The target was the quinol monooxygenase YgiN.

Target sequence: MSEIIEWVLEMDVRDGQGDNVQPLLEEMVQAAEADEPRTLHCEFYMSDDRRTCTVLERYADNAAVMAHFAQFGGRFADRFTELFMPVRLTVYGPATAAVMSVLAGYGGVRLDRVAGFHR

Starting minibinder: MEITDEELDEIMEKFPEEFKEFIDDFRDPKNQEYFVPPGASEEEIDKEQREFFKIVLKLILLWAKRNQ

Modelled complex:
């Protein structure tokens, strides 16, 4: 029974914000790597034209997600929402109602794992 | 954006069942180890709970504001 929570967030870069993207993403990754030992995976990918960004995130459990909300919300959320327009958020695993109430604001839809494994 | 204690109190009073779910999750022993030291008093736990709820509410409101 996996406690792992994952999501894929697809976003458009807002007009005029392109030069602000890389510095913010580097700060966020460094902060999560330093301060969130239960955030297992956080990778941002850009389209060739630099107009869209996709992030893949993996958390050990719901507690790890809540710790991430505290750091993200306290440090980065204002800048993040100025740079990005969410397009689609798909959440995988046993995210709680509390976690989903936050992610639903970004359009999050949660799916159960019906088969598989993690290494 | 910052959420004041007064703003939080107003929203918690208006949506008590929704915040009950957040309280239950925050108070789960797995979650407590991230937010409070072992042996924290009820007052210390309540303080951290309120600060976390302000952050959660901020995240919800930022999405609503930026997409209007």
């Amino acid at each position: 029974m996996s406690e792992i929570i994952e999501w894929v967030l697809e976003m458009d870069v807002r007009d005029g914000q392109g030069d602000n993207v890389q510095p913010l993403l580097e700060e966020m990754v460094q902060a999560a790597e330093a301060d969130e030992p239960r955030t297992l995976h956080c990778e941002f990918y850009m389209s060739d034209d630099r107009r869209t960004c996709t992030v893949l995130e993996r958390y050990a459990d719901n507690a790890a997600v809540m710790a991430h909300f505290a750091q993200f919300g306290g440090r980065f959320a204002d800048r993040f929402t100025e740079l990005f327009m969410p397009v689609r958020l798909t959440v995988y695993g046993p995210a709680t109602a509390a976690v989903m109430s936050v992610l639903a604001g970004y359009g999050g839809v949660r799916l159960d794992r019906v088969a598989g494994f993690h290494r | 954006m910052e959420i004041t204690d007064e703003e939080l109190d107003e929203i918690m009073e208006k949506f008590p069942e929704e915040f009950k779910e957040f309280i239950d999750d925050f108070r789960d022993p797995k979650n407590q180890e991230y937010f409070v030291p072992p042996g924290a008093s009820e007052e210390e736990i309540d303080k951290e709970q309120r600060e976390f709820f302000k952050i959660v509410l901020k995240l919800i409101l930022l999405w609503a504001k930026r997409n209007q």

Every structure and binding outcome here came from computation rather than experiment.

The first candidate carried Tyr34Asp in binder helix 3, where the tyrosine had hydrogen-bonded to target Arg38 and rested against Ala63. In this binder, the mutation left predicted binding about the same, and the starting design remained the baseline. Aspartate formed a salt bridge with Arg38 and touched target Ala67, perhaps trading one polar interaction for a comparable one.

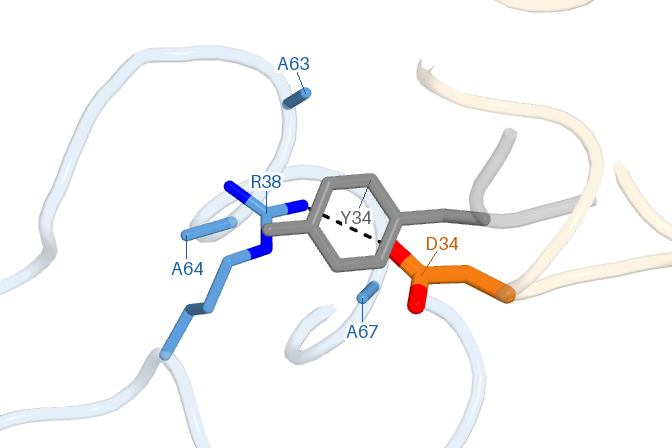
Tyr34Asp is shown with the old side chain in gray, the new one in orange, and target residues including Arg38, Ala63 and Ala67 in blue. The close-ups each come from a single predicted structure, whose polar contacts are dashed; the text goes by what most predictions agree on, which may be fewer bonds.

Asp25Glu lengthened a helix 2 side chain that lay against target Met66 and Ala98. With it in place, the binder was predicted to outbind the baseline, and the mutation was kept. Glutamate retained both contacts and hydrogen-bonded to target Thr96, although binder Trp63 lost its bond to the target's Gly105 backbone. The extra reach probably helped.

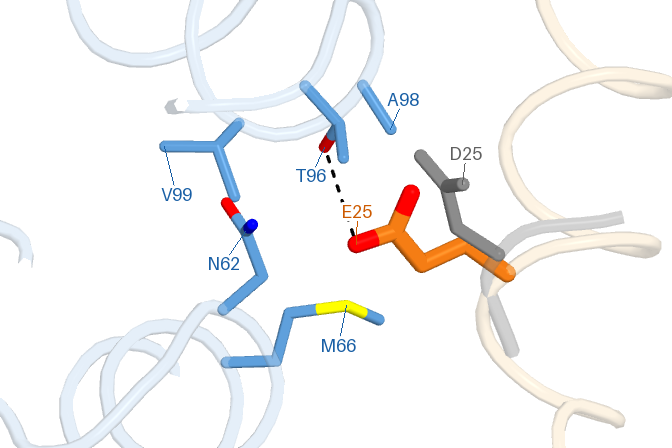
Asp25Glu is shown with target Met66, Thr96 and Ala98.

Trp63Phe, in helix 4, replaced a ring that touched target Thr81, Pro86 and Tyr106 and hydrogen-bonded to that tyrosine. This candidate's modelled affinity rose, making it the baseline. Phenylalanine contacted target Phe72, Thr81, Val102, Gly105 and Tyr106, suggesting that the smaller ring fitted this largely nonpolar patch better. Elsewhere, binder Glu21 gained hydrogen bonds to the target backbone at Ala97 and Ala98, while Glu25 let go of target Thr96.

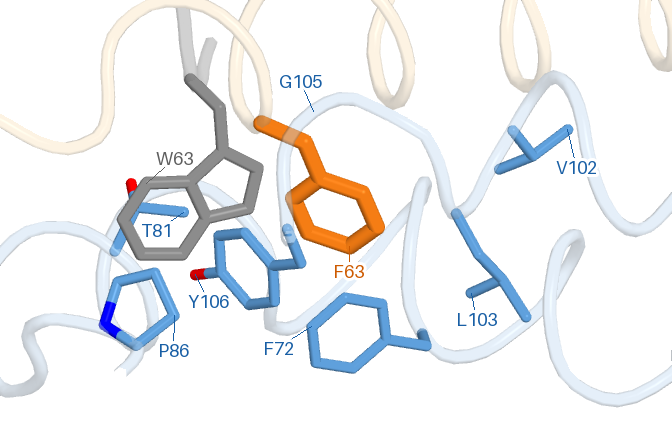
Trp63Phe is shown with target Phe72, Thr81, Val102 and Tyr106.

Phe63Val put a small, branched side chain into that same patch in place of the ring. Incorporating it reduced computed affinity, so phenylalanine stayed. Valine reached target Gly105 and Tyr106 but not Phe72, Thr81 or Val102, and probably left the space underfilled.

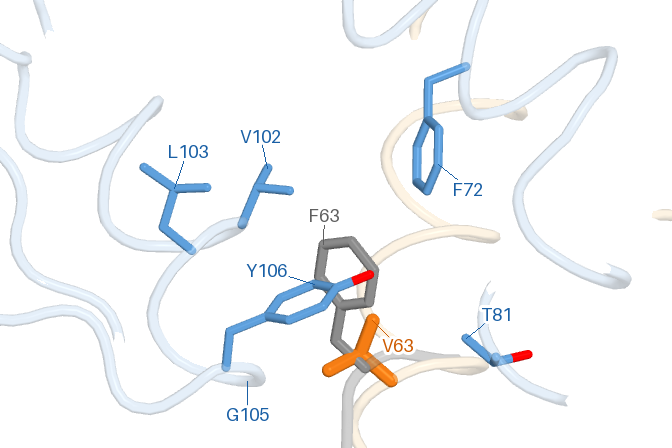
Phe63Val is shown with target Phe72, Val102, Gly105 and Tyr106.

Arg66Met altered the loop after helix 4. The arginine lay against target Pro86 and Tyr106, hydrogen-bonded to the Gly105 backbone, and used its own backbone to bond to target Arg14. Under this mutation, predicted binding was worse, and arginine was retained. Methionine touched target Thr81, Pro86 and Tyr106 but made neither hydrogen bond, so nonpolar contact alone seemed insufficient.

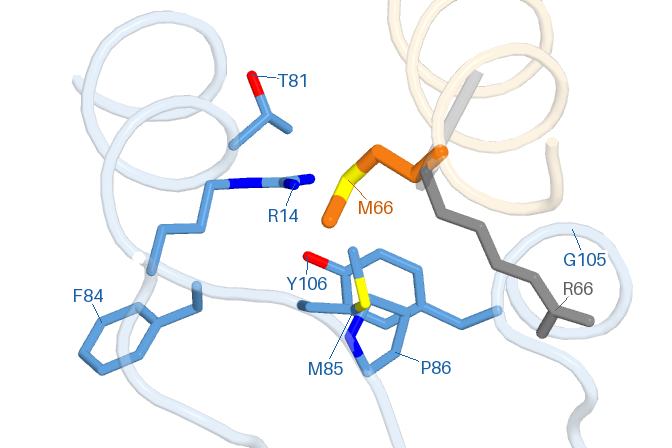
Arg66Met is shown with target Arg14, Pro86, Gly105 and Tyr106.

Glu25Met removed the charge from a residue that now touched only target Met66. When it went into the binder, expected affinity held, and the baseline was unchanged. Methionine lay against target Asn62 and Met66, implying that a long side chain could serve here without being acidic.

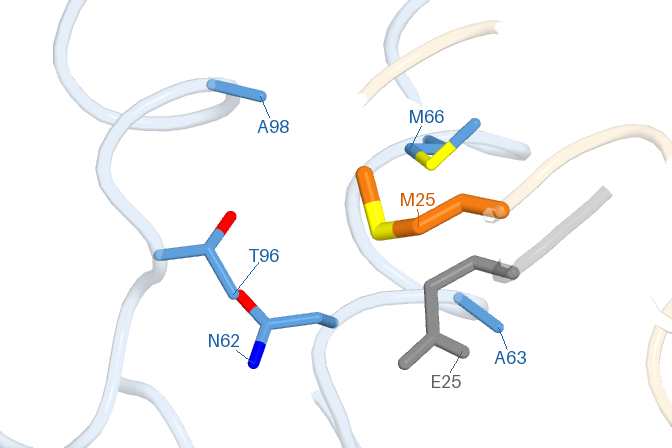
Glu25Met is shown with target Asn62 and Met66.

Glu18Ile replaced a helix 2 glutamate that rested on target Ala98. In this binder, it boosted predicted binding and was carried forward. Isoleucine contacted target Ser101, and the backbone of binder Met1 bonded to target Asp78. A nonpolar residue may have been easier to bury against the target helix than a carboxylate, which pays heavily for shedding water.

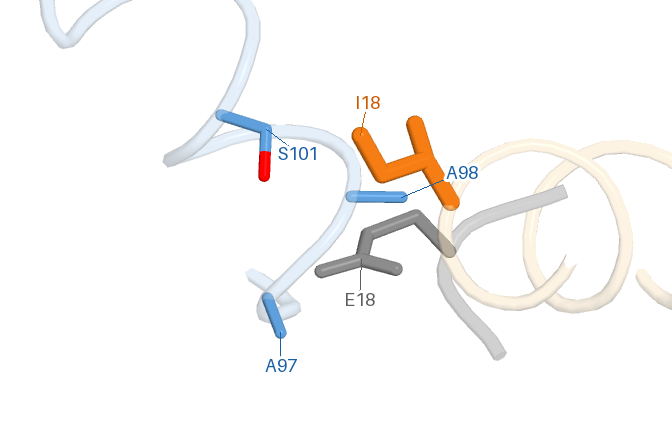
Glu18Ile is shown with target Ala97, Ala98 and Ser101.

Thr4Ser changed a loop residue near the binder's N-terminus that had no lasting contact with the target. With serine in place, the candidate appeared to match the baseline in the predictions and was not adopted. Serine also stayed clear of the target, so the missing methyl group presumably mattered little.

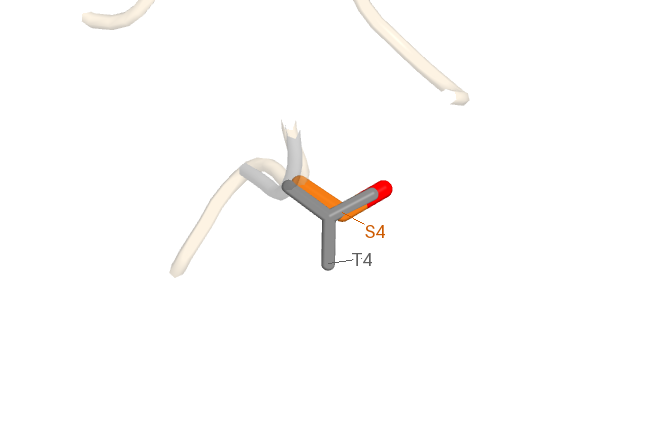
Thr4Ser is shown with no target residue close enough to draw.

Leu59Trp enlarged a helix 4 residue nestled among target Phe69, Phe72, Gly73 and Val102. The candidate's predicted affinity sank far below the baseline, and leucine stayed. No reliable bound arrangement emerged, so new contacts could not be assigned. The indole was probably too bulky for a pocket that leucine already filled.

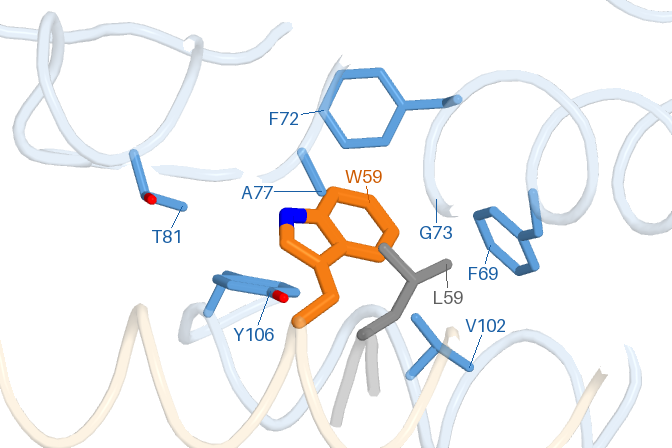
Leu59Trp is shown with target Phe69, Phe72, Gly73 and Val102.

Arg66Lys exchanged one positive residue for another where arginine bonded to target Arg14 and Gly105 and touched Pro86 and Tyr106. Incorporating it did not appreciably alter computed affinity, and the baseline stood. Lysine shifted to target Thr81 and lost the Gly105 bond but kept the backbone bond to Arg14. That bond or the positive charge, both absent with methionine, may have been what counted.

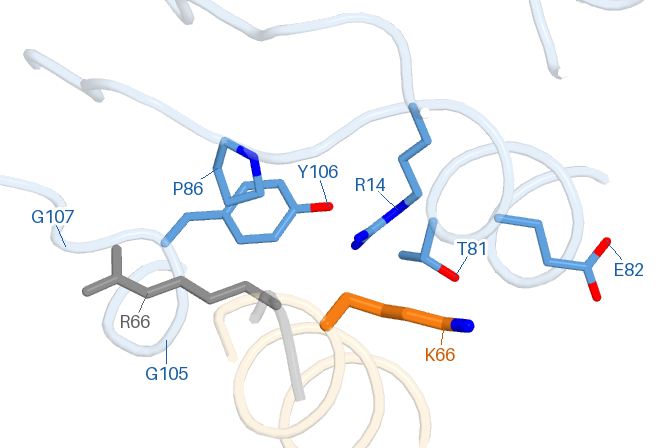
Arg66Lys is shown with target Arg14, Thr81 and Gly105.

Glu25Asn shortened and neutralized the side chain lying against target Met66. Under this mutation, modelled binding was worse, so glutamate remained. Asparagine still touched Met66, but binder Glu21, Phe22 and Phe35 lost interactions with target Ala97, Val99 and Ala63, respectively. With aspartate and asparagine both trailing glutamate, and methionine matching it, length seemed more important than charge.

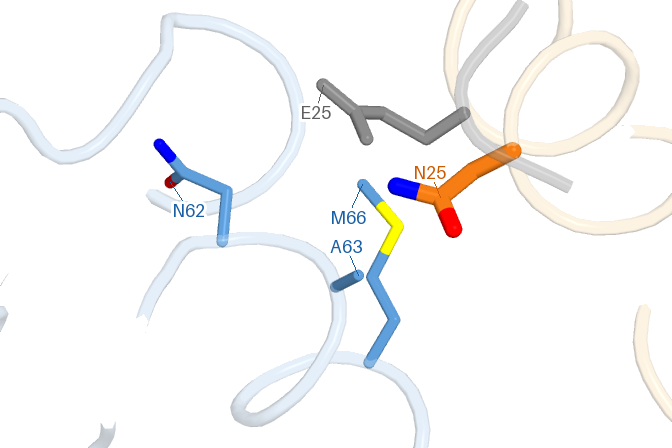
Glu25Asn is shown with target Asn62, Ala63 and Met66.

Phe63Tyr added a hydroxyl to the ring that contacted target Phe72, Thr81, Val102, Gly105 and Tyr106. When it went into the binder, predicted affinity fell, and the mutation was dropped. Tyrosine touched only target Pro86 and Gly105. Like tryptophan, it missed Phe72 and Val102, perhaps because a larger ring system or added polar group could not settle there.

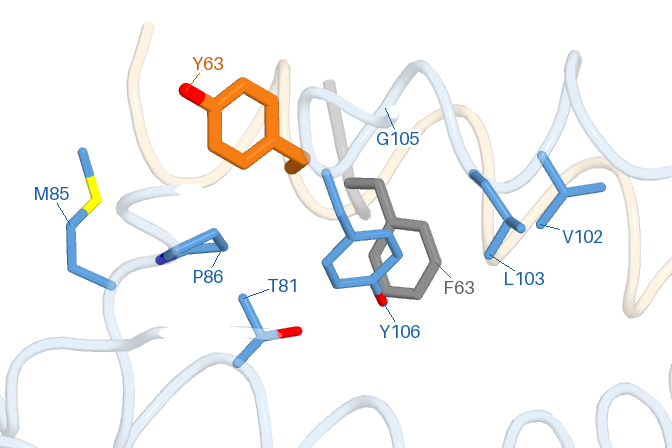
Phe63Tyr is shown with target Pro86, Val102, Gly105 and Tyr106.

Lys58Asn replaced a helix 4 lysine that formed a salt bridge with target Asp78 and a hydrogen bond to the Gly73 backbone. In this binder, it reduced predicted binding, and lysine was kept. Asparagine made no persistent target contact, and binder Met1 also lost its bond to Asp78. Both the reach and the charge of lysine probably contributed.

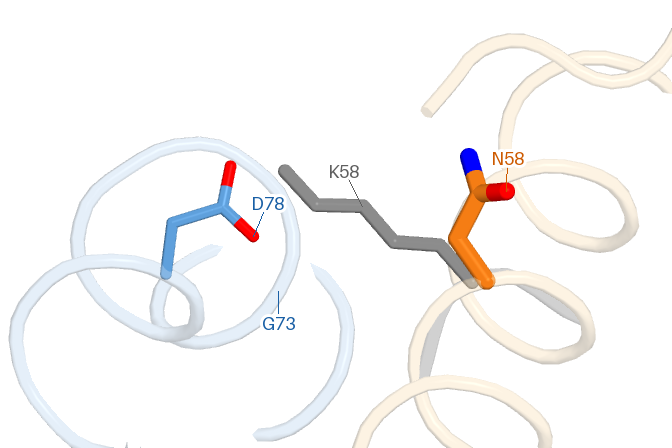
Lys58Asn is shown with target Gly73 and Asp78.

Ile11Ala trimmed a helix 1 residue that made no regular contact with the target. With alanine in place, the binder was expected to outbind the baseline and took its place. Alanine made no such contact either, so the interface did not explain the gain.

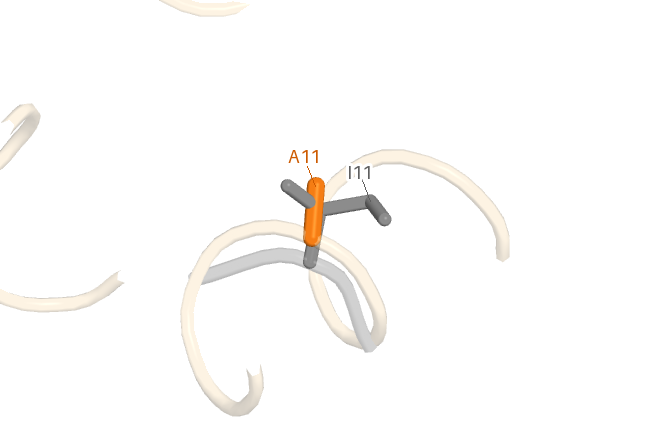
Ile11Ala is shown with no target residue within drawing range.

Phe53Leu changed a helix 4 residue that likewise lacked a stable partner on the target. The candidate's computed affinity rose above the baseline, and the mutation was carried forward. Leucine also stayed off the target. An effect on the packing of the binder's own helices was possible, but the contacts gave no explanation.

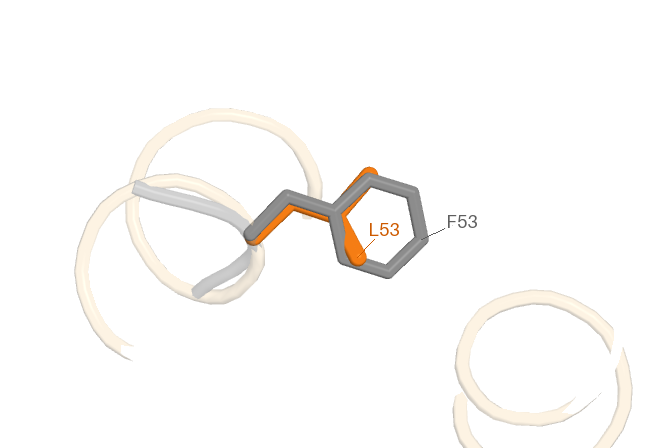
Phe53Leu is shown with no target residue near enough to include.

Phe35Trp enlarged a helix 3 ring that rested on target Met66 and Ala67. Incorporating it left predicted affinity about level, so phenylalanine stayed. Tryptophan kept Met66 and reached target Ala70 instead of Ala67, suggesting that this alanine-rich surface had room for either ring.

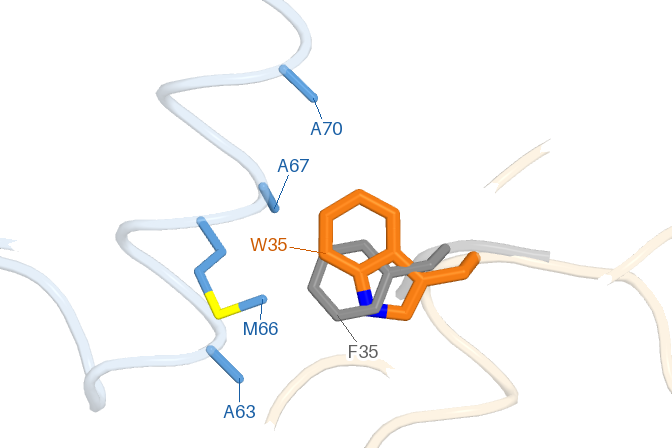
Phe35Trp is shown with target Met66, Ala67 and Ala70.

Tyr34Ile removed the ring and hydroxyl that leaned on and hydrogen-bonded to target Arg38. Under this mutation, modelled binding was essentially unaffected, and tyrosine remained. Isoleucine only grazed target Arg38, Ala63 and Ala67. Together with the aspartate result, this suggested that the Arg38 interaction contributed little.

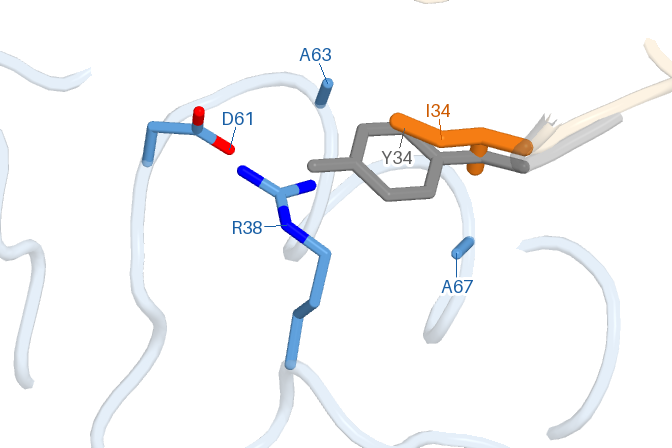
Tyr34Ile is shown with target Arg38, Ala63 and Ala67.

The best design overall carried Ile11Ala/Glu18Ile/Asp25Glu/Phe53Leu/Trp63Phe. It was predicted to bind far better than the starting design, with a confidently modelled interface.

Final sequence: MEITDEELDEAMEKFPEIFKEFIDEFRDPKNQEYFVPPGASEEEIDKEQREFLKIVLKLILLFAKRNQ

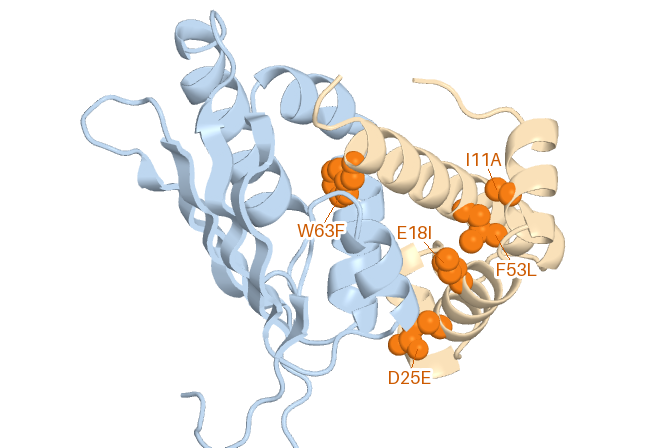
The whole final complex is shown with the target in pale blue, the binder in pale orange, and side chains that differ from the start as orange spheres.

Against this target, the predictions favored a closely fitted nonpolar core on binder helix 4, with Leu59 and Phe63 meeting target Phe72 and Val102. Beside that core, they favored a long, positive side chain at binder position 58 to reach target Asp78, and arginine or lysine at 66. On helix 2, where the unvaried Phe22 also met target Val102, they preferred isoleucine to glutamate at 18 and a long side chain, charged or not, at 25 against target Met66. Binder positions 34 and 35 tolerated the replacements tried, and smaller residues at 11 and 53 helped without touching the target. The predictions argued most strongly against tryptophan's bulk at 59, and also against a smaller, larger or more polar residue than phenylalanine at 63, short side chains at 25 and 58, and a nonpolar one at 66.